Engineer: The target is a DUF4248 domain-containing protein from Parabacteroides.

Target sequence: MEETRNYTRVWAFYELALCYFPESTPKVASEKLRRWINESGNLKDKLLALDWKPGKKLLTPRQSTCIFDHLGEP

Starting nanobody, numbered sequentially along the chain: QVQLVESGGGLVQPGGSLRLSCAASGFTLRNYNVNWYRQVPGQGLEWVTSINYRGSTDYADSVKGRFTVSRDNPKSTVSLQMNSLKPEDTGVYYCMAENVRNPDDKHWGQGTQVTVSS

Analyst: All the structures and binding effects discussed here are computed predictions, not measurements.

Engineer: The first trial is R54N. The binder's R54, in CDR2, forms a salt bridge with target E73. Does the mutation make it a weaker binder?

Analyst: Yes, it is predicted to be weaker, so the starting design stays as the baseline. The variant has no reliable pose, but a short, neutral asparagine probably cannot replace arginine's reach and charge.

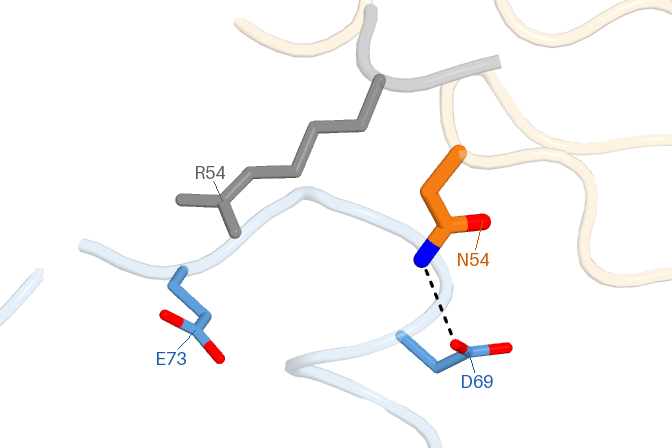
R54N near target D69 and E73, with the old side chain in gray, the new one in orange and target residues in blue. In every panel, a dashed line is a polar contact in that particular model; a bond that most other predictions lack is treated as absent in the text.

Engineer: In CDR3, P103 rests against target F21 and W36. Should P103R bind worse than the baseline?

Analyst: Yes, it should bind worse. Its placement is uncertain, though a long, charged side chain may fit poorly against this aromatic patch.

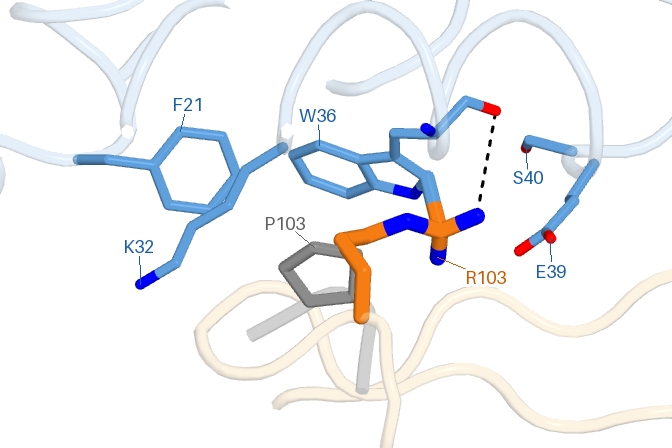
P103R with target F21, K32, W36, E39 and S40.

Engineer: Y53 in CDR2 lies against target G72 and hydrogen-bonds to the backbone of E73. What's the verdict on Y53N?

Analyst: Neutral, with predicted binding about the same, and the baseline keeps tyrosine. Asparagine only grazes target L71 and G72, which suggests that the ring is dispensable in this design.

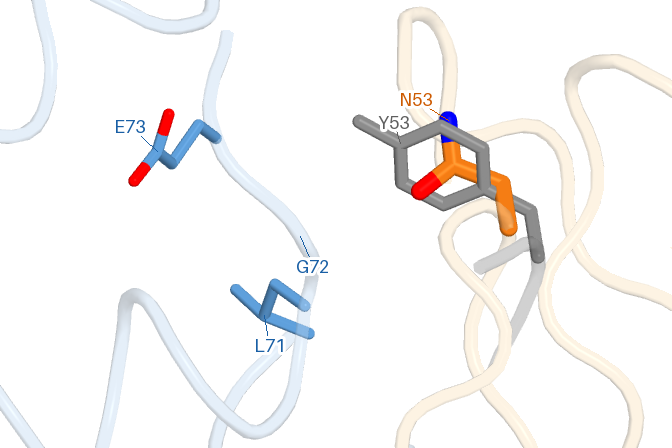
Y53N beside target L71, G72 and E73.

Engineer: N33 in CDR1 hydrogen-bonds to the backbone of target L71. Does N33Y weaken binding?

Analyst: Yes, the predicted loss is large. No dependable pose emerges, but tyrosine may be too bulky for a spot where a small amide meets the target's main chain.

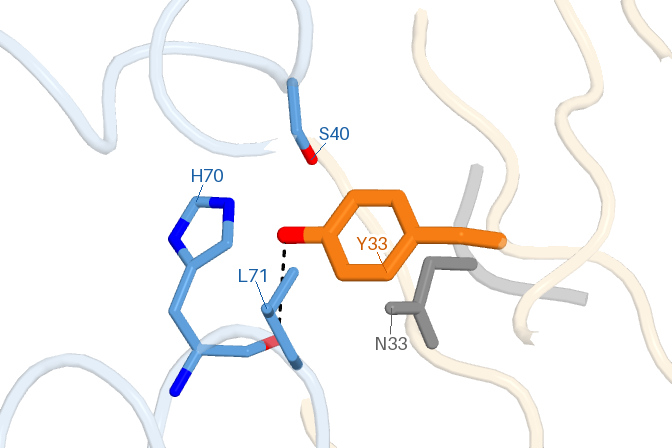
N33Y with target S40, H70 and L71.

Engineer: R54H replaces the binder arginine that pairs with target E73. Should this variant bind worse than the baseline?

Analyst: Yes, weaker binding is expected, and its contacts are uncertain. Histidine is shorter and mostly uncharged at neutral pH, so it is probably a poor partner for the glutamate.

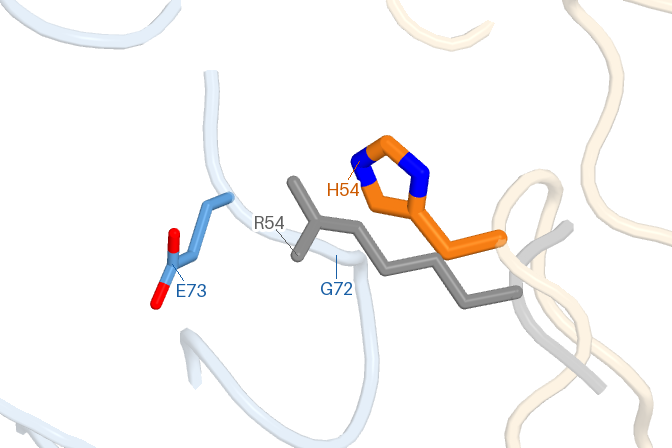
R54H near target G72 and E73.

Engineer: K106 in CDR3 lies against target E39 and forms a salt bridge with it. What's the verdict on K106L?

Analyst: Unfavourable, with far weaker predicted binding. The variant cannot be placed with confidence. Leucine keeps a hydrocarbon surface but has no charge, so the salt bridge is likely what matters.

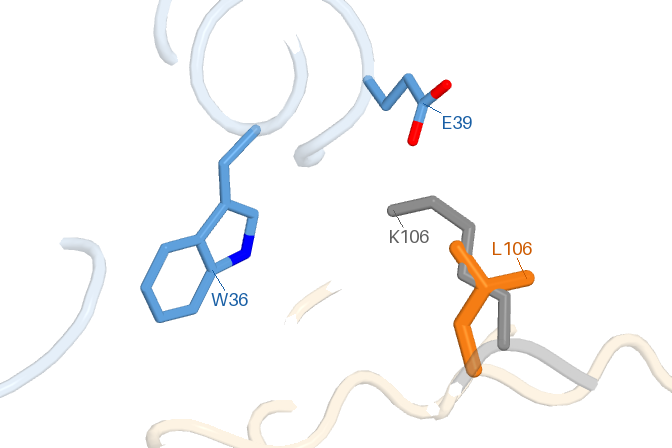
K106L with target W36 and E39.

Engineer: Back at binder N33, with its hydrogen bond to the target's L71 backbone, does N33E make a weaker binder?

Analyst: Yes, a far weaker one in the prediction, with no trustworthy pose. Glutamate is longer and cannot donate a hydrogen bond as asparagine does. Together with N33Y, this suggests a need for a small, neutral donor.

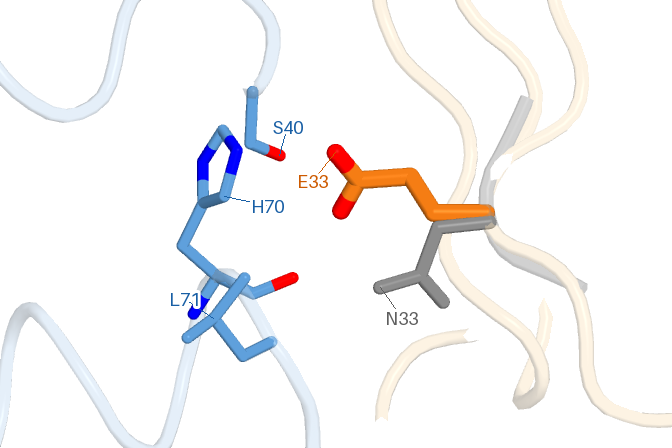
N33E laid onto the earlier design's pose, with target S40, H70 and L71.

Engineer: E98 in CDR3 hydrogen-bonds to target W36 and S40 and sits against S40. Should E98Q bind worse than the baseline?

Analyst: No, it should bind far better, and it becomes the baseline. Q98 packs against target W36 and hydrogen-bonds to E39. The amide probably removes repulsion from E39 and supplies a donor at the same reach. In CDR2, N52 gains a hydrogen bond to the target's H70 backbone and contact with L71, while R54 gains a bond to the target's E73 backbone.

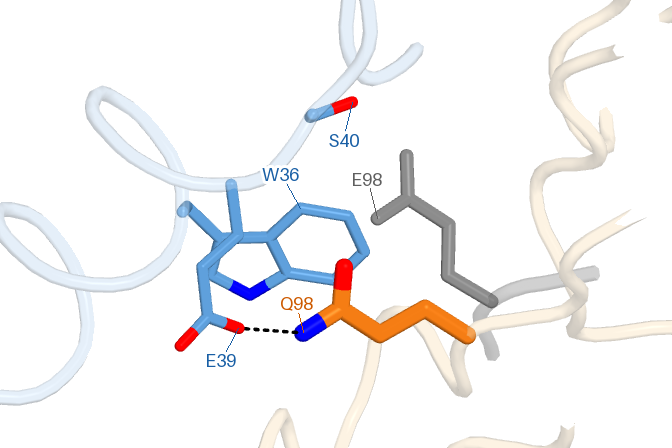
E98Q with target W36, E39 and S40.

Engineer: On that baseline, N99 in CDR3 only brushes target W36. What's the verdict on N99I?

Analyst: Unfavourable: modelled binding is far weaker. Isoleucine finds no stable contact, and the binder shifts. Its R101 picks up target P74 and the E73 backbone, but its N35 loses packing with target G41, and its Y37 loses hydrogen bonds to the E39 and G41 backbones. N99's slight contact doesn't explain this; it may help shape the loop.

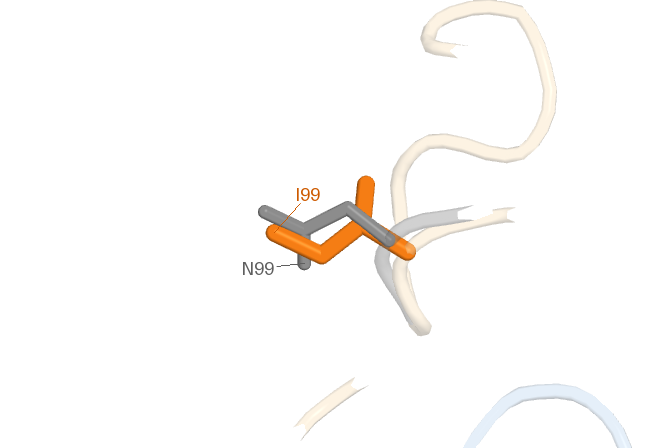
N99I, with the old binder laid onto the new pose.

Engineer: Binder P103 now touches target F21, K32 and W36. Does P103W weaken binding?

Analyst: Yes, it is predicted to be much weaker. There is no reliable pose to read, but tryptophan, like arginine, may be too large for the patch.

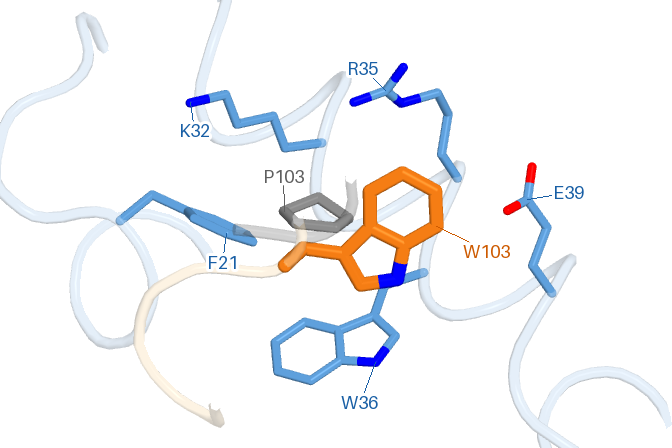
P103W with target F21, K32, R35, W36 and E39.

Engineer: N99L puts leucine in place of the binder asparagine that grazes target W36. Should it bind worse than the baseline?

Analyst: Yes, it should bind worse. Leucine holds no steady contact either, and the pose moves. Binder N33 trades the target's L71 backbone for that of H70, and binder S50 and D58 gain contacts with target N42 and K46, respectively. Binder N35 again loses its packing with target G41, and Y37 its bond to the E39 backbone. Both hydrophobic replacements seem to disturb how the binder sits.

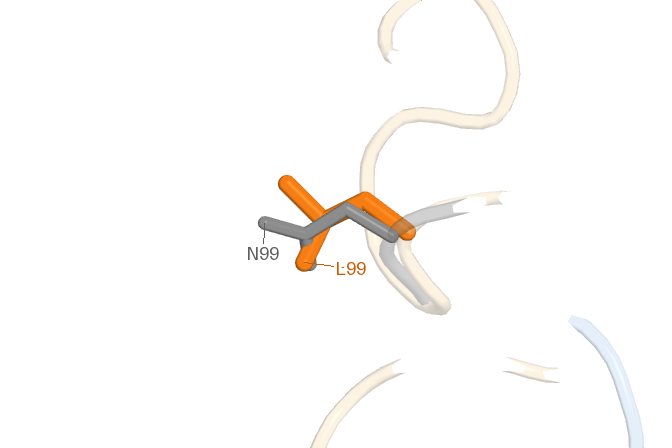
N99L, with the old binder superimposed on the new pose.

Engineer: What's the verdict on P103V, at the proline that meets target F21, K32 and W36?

Analyst: Favourable: predicted binding improves, and P103V joins E98Q in the baseline. Valine touches the same residues, while binder Q98 gains a hydrogen bond to target W36. A compact, nonpolar side chain seems to suit the patch, and removing proline's ring may let the loop settle better.

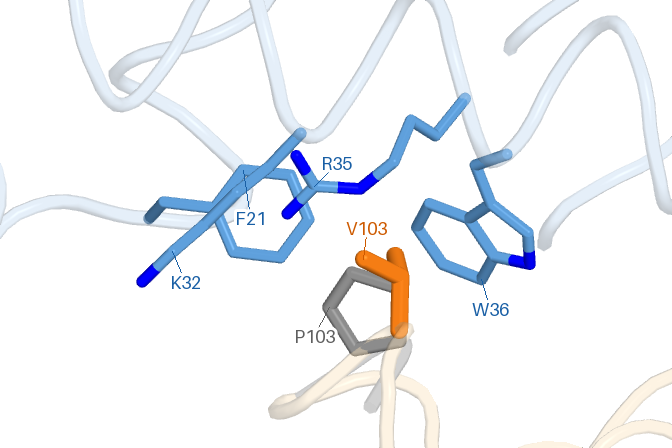
P103V with target F21, K32, R35 and W36.

Engineer: In this baseline, binder R54 lies along target G72 and E73 and hydrogen-bonds to the backbones of E73 and P74. Does R54K make a weaker binder?

Analyst: Yes, a far weaker one is predicted. Lysine scarcely reaches target E73. Positive charge alone appears insufficient, and arginine's length and broad, hydrogen-bonding guanidinium group may be what asparagine, histidine and lysine all lack.

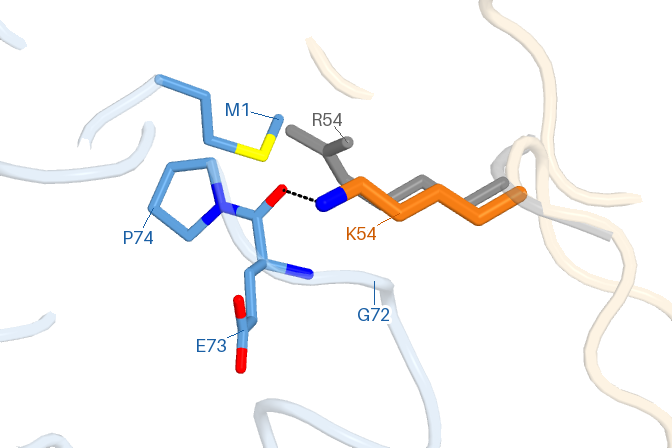
R54K with target M1, G72, E73 and P74.

Engineer: D58 in CDR2 forms a salt bridge with target K46. Should D58Q bind worse than the baseline?

Analyst: Yes, it should be far worse. Glutamine still hydrogen-bonds to K46, but the charge pairing is gone, and binder N35 loses its packing with target G41. An acid probably belongs here because it faces a lysine, whereas position 98 faces a glutamate.

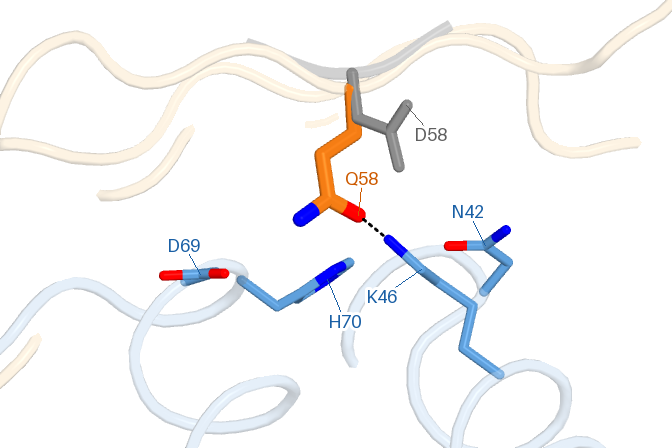
D58Q with target N42, K46, D69 and H70.

Engineer: Binder Q98 hydrogen-bonds to target W36 and E39 and rests on W36. What's the verdict on Q98D?

Analyst: Unfavourable, with much weaker computed binding. Aspartate keeps the W36 contacts but loses the bond to E39. Binder N33 and K106 gain contacts, while N52 and R54 lose some with the target's H70 to G72 stretch. Both acids fare worse than glutamine, supporting the idea that negative charge is unwelcome beside E39.

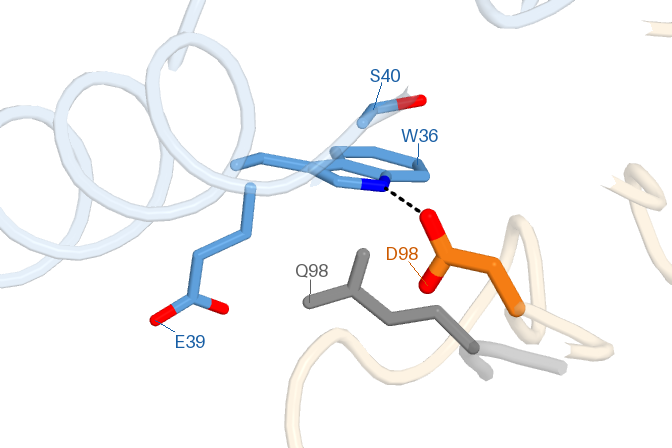
Q98D with target W36, E39 and S40.

Engineer: Binder V103 sits against target F21, K32 and W36. Does V103Q weaken binding?

Analyst: Yes, by a large predicted margin. Glutamine keeps K32 and W36 but loses F21, and binder N52 and R54 lose packing along target L71 to E73. A flexible, polar side chain probably covers the aromatic patch less well than valine.

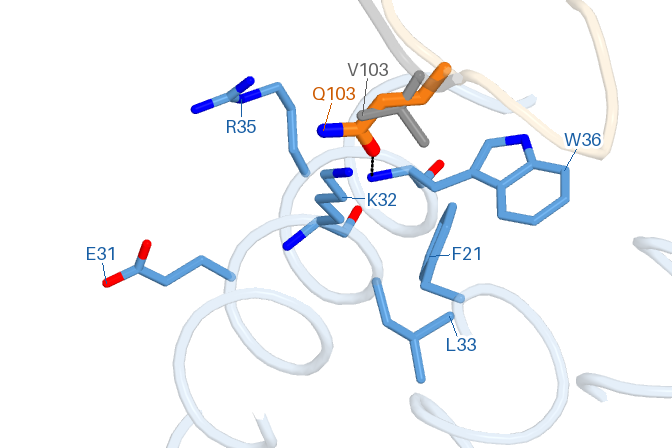
V103Q with target residues including F21, K32, R35 and W36.

Engineer: Binder Y53 still touches target G72 and hydrogen-bonds to the E73 backbone. Should Y53M bind worse than the baseline?

Analyst: Yes, far worse binding is expected. Methionine makes no lasting contact. Binder R101 and V103 gain packing with target P74 and R35, respectively, but binder N35 and Y37 lose theirs with target G41, as N52 does with target L71. Losing the ring doesn't fully explain this, since asparagine is tolerated in the starting design. Polarity may matter, or the baselines may differ in what they tolerate.

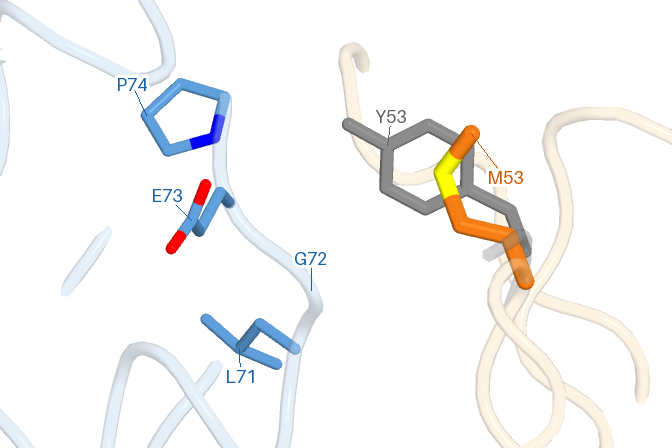
Y53M with target L71, G72, E73 and P74.

Engineer: Which design is best overall?

Analyst: The one carrying E98Q and P103V. It is predicted to bind far better than the start, with moderate confidence in the modelled interface.

Its sequence: QVQLVESGGGLVQPGGSLRLSCAASGFTLRNYNVNWYRQVPGQGLEWVTSINYRGSTDYADSVKGRFTVSRDNPKSTVSLQMNSLKPEDTGVYYCMAQNVRNVDDKHWGQGTQVTVSS

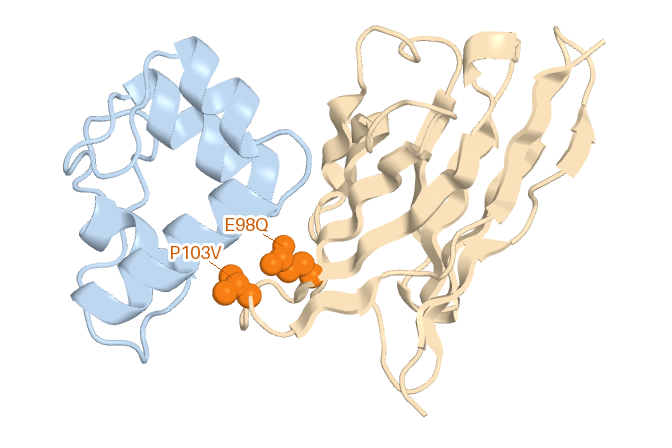
The whole final complex, with the target in pale blue, the binder in pale orange and the side chains changed by E98Q and P103V as orange spheres.

Engineer: What does this target want from a binder?

Analyst: Along the target helix carrying K32, W36 and E39, the predictions favour a CDR3 with neutral glutamine at 98, compact valine at 103 and lysine at 106 to pair with E39. They disfavour acids at 98, large or polar residues at 103 and leucine at 106. They also favour asparagine over hydrophobic residues at 99, although it hardly meets the target.

Against the target's C-terminal stretch, they favour the binder's small N33 and specifically arginine at 54, both bonding to backbone. Tyrosine at 53 is preferred to methionine, with asparagine tolerated in the starting design. At 58 they favour keeping the acid opposite target K46.

The rest of the modelled interface has binder N35, Y37 and W47 around target G41, N52 along target D69 to L71, V100 on target W36, and D104 paired with target R35. No trial changes those binder positions, so their preferences remain open.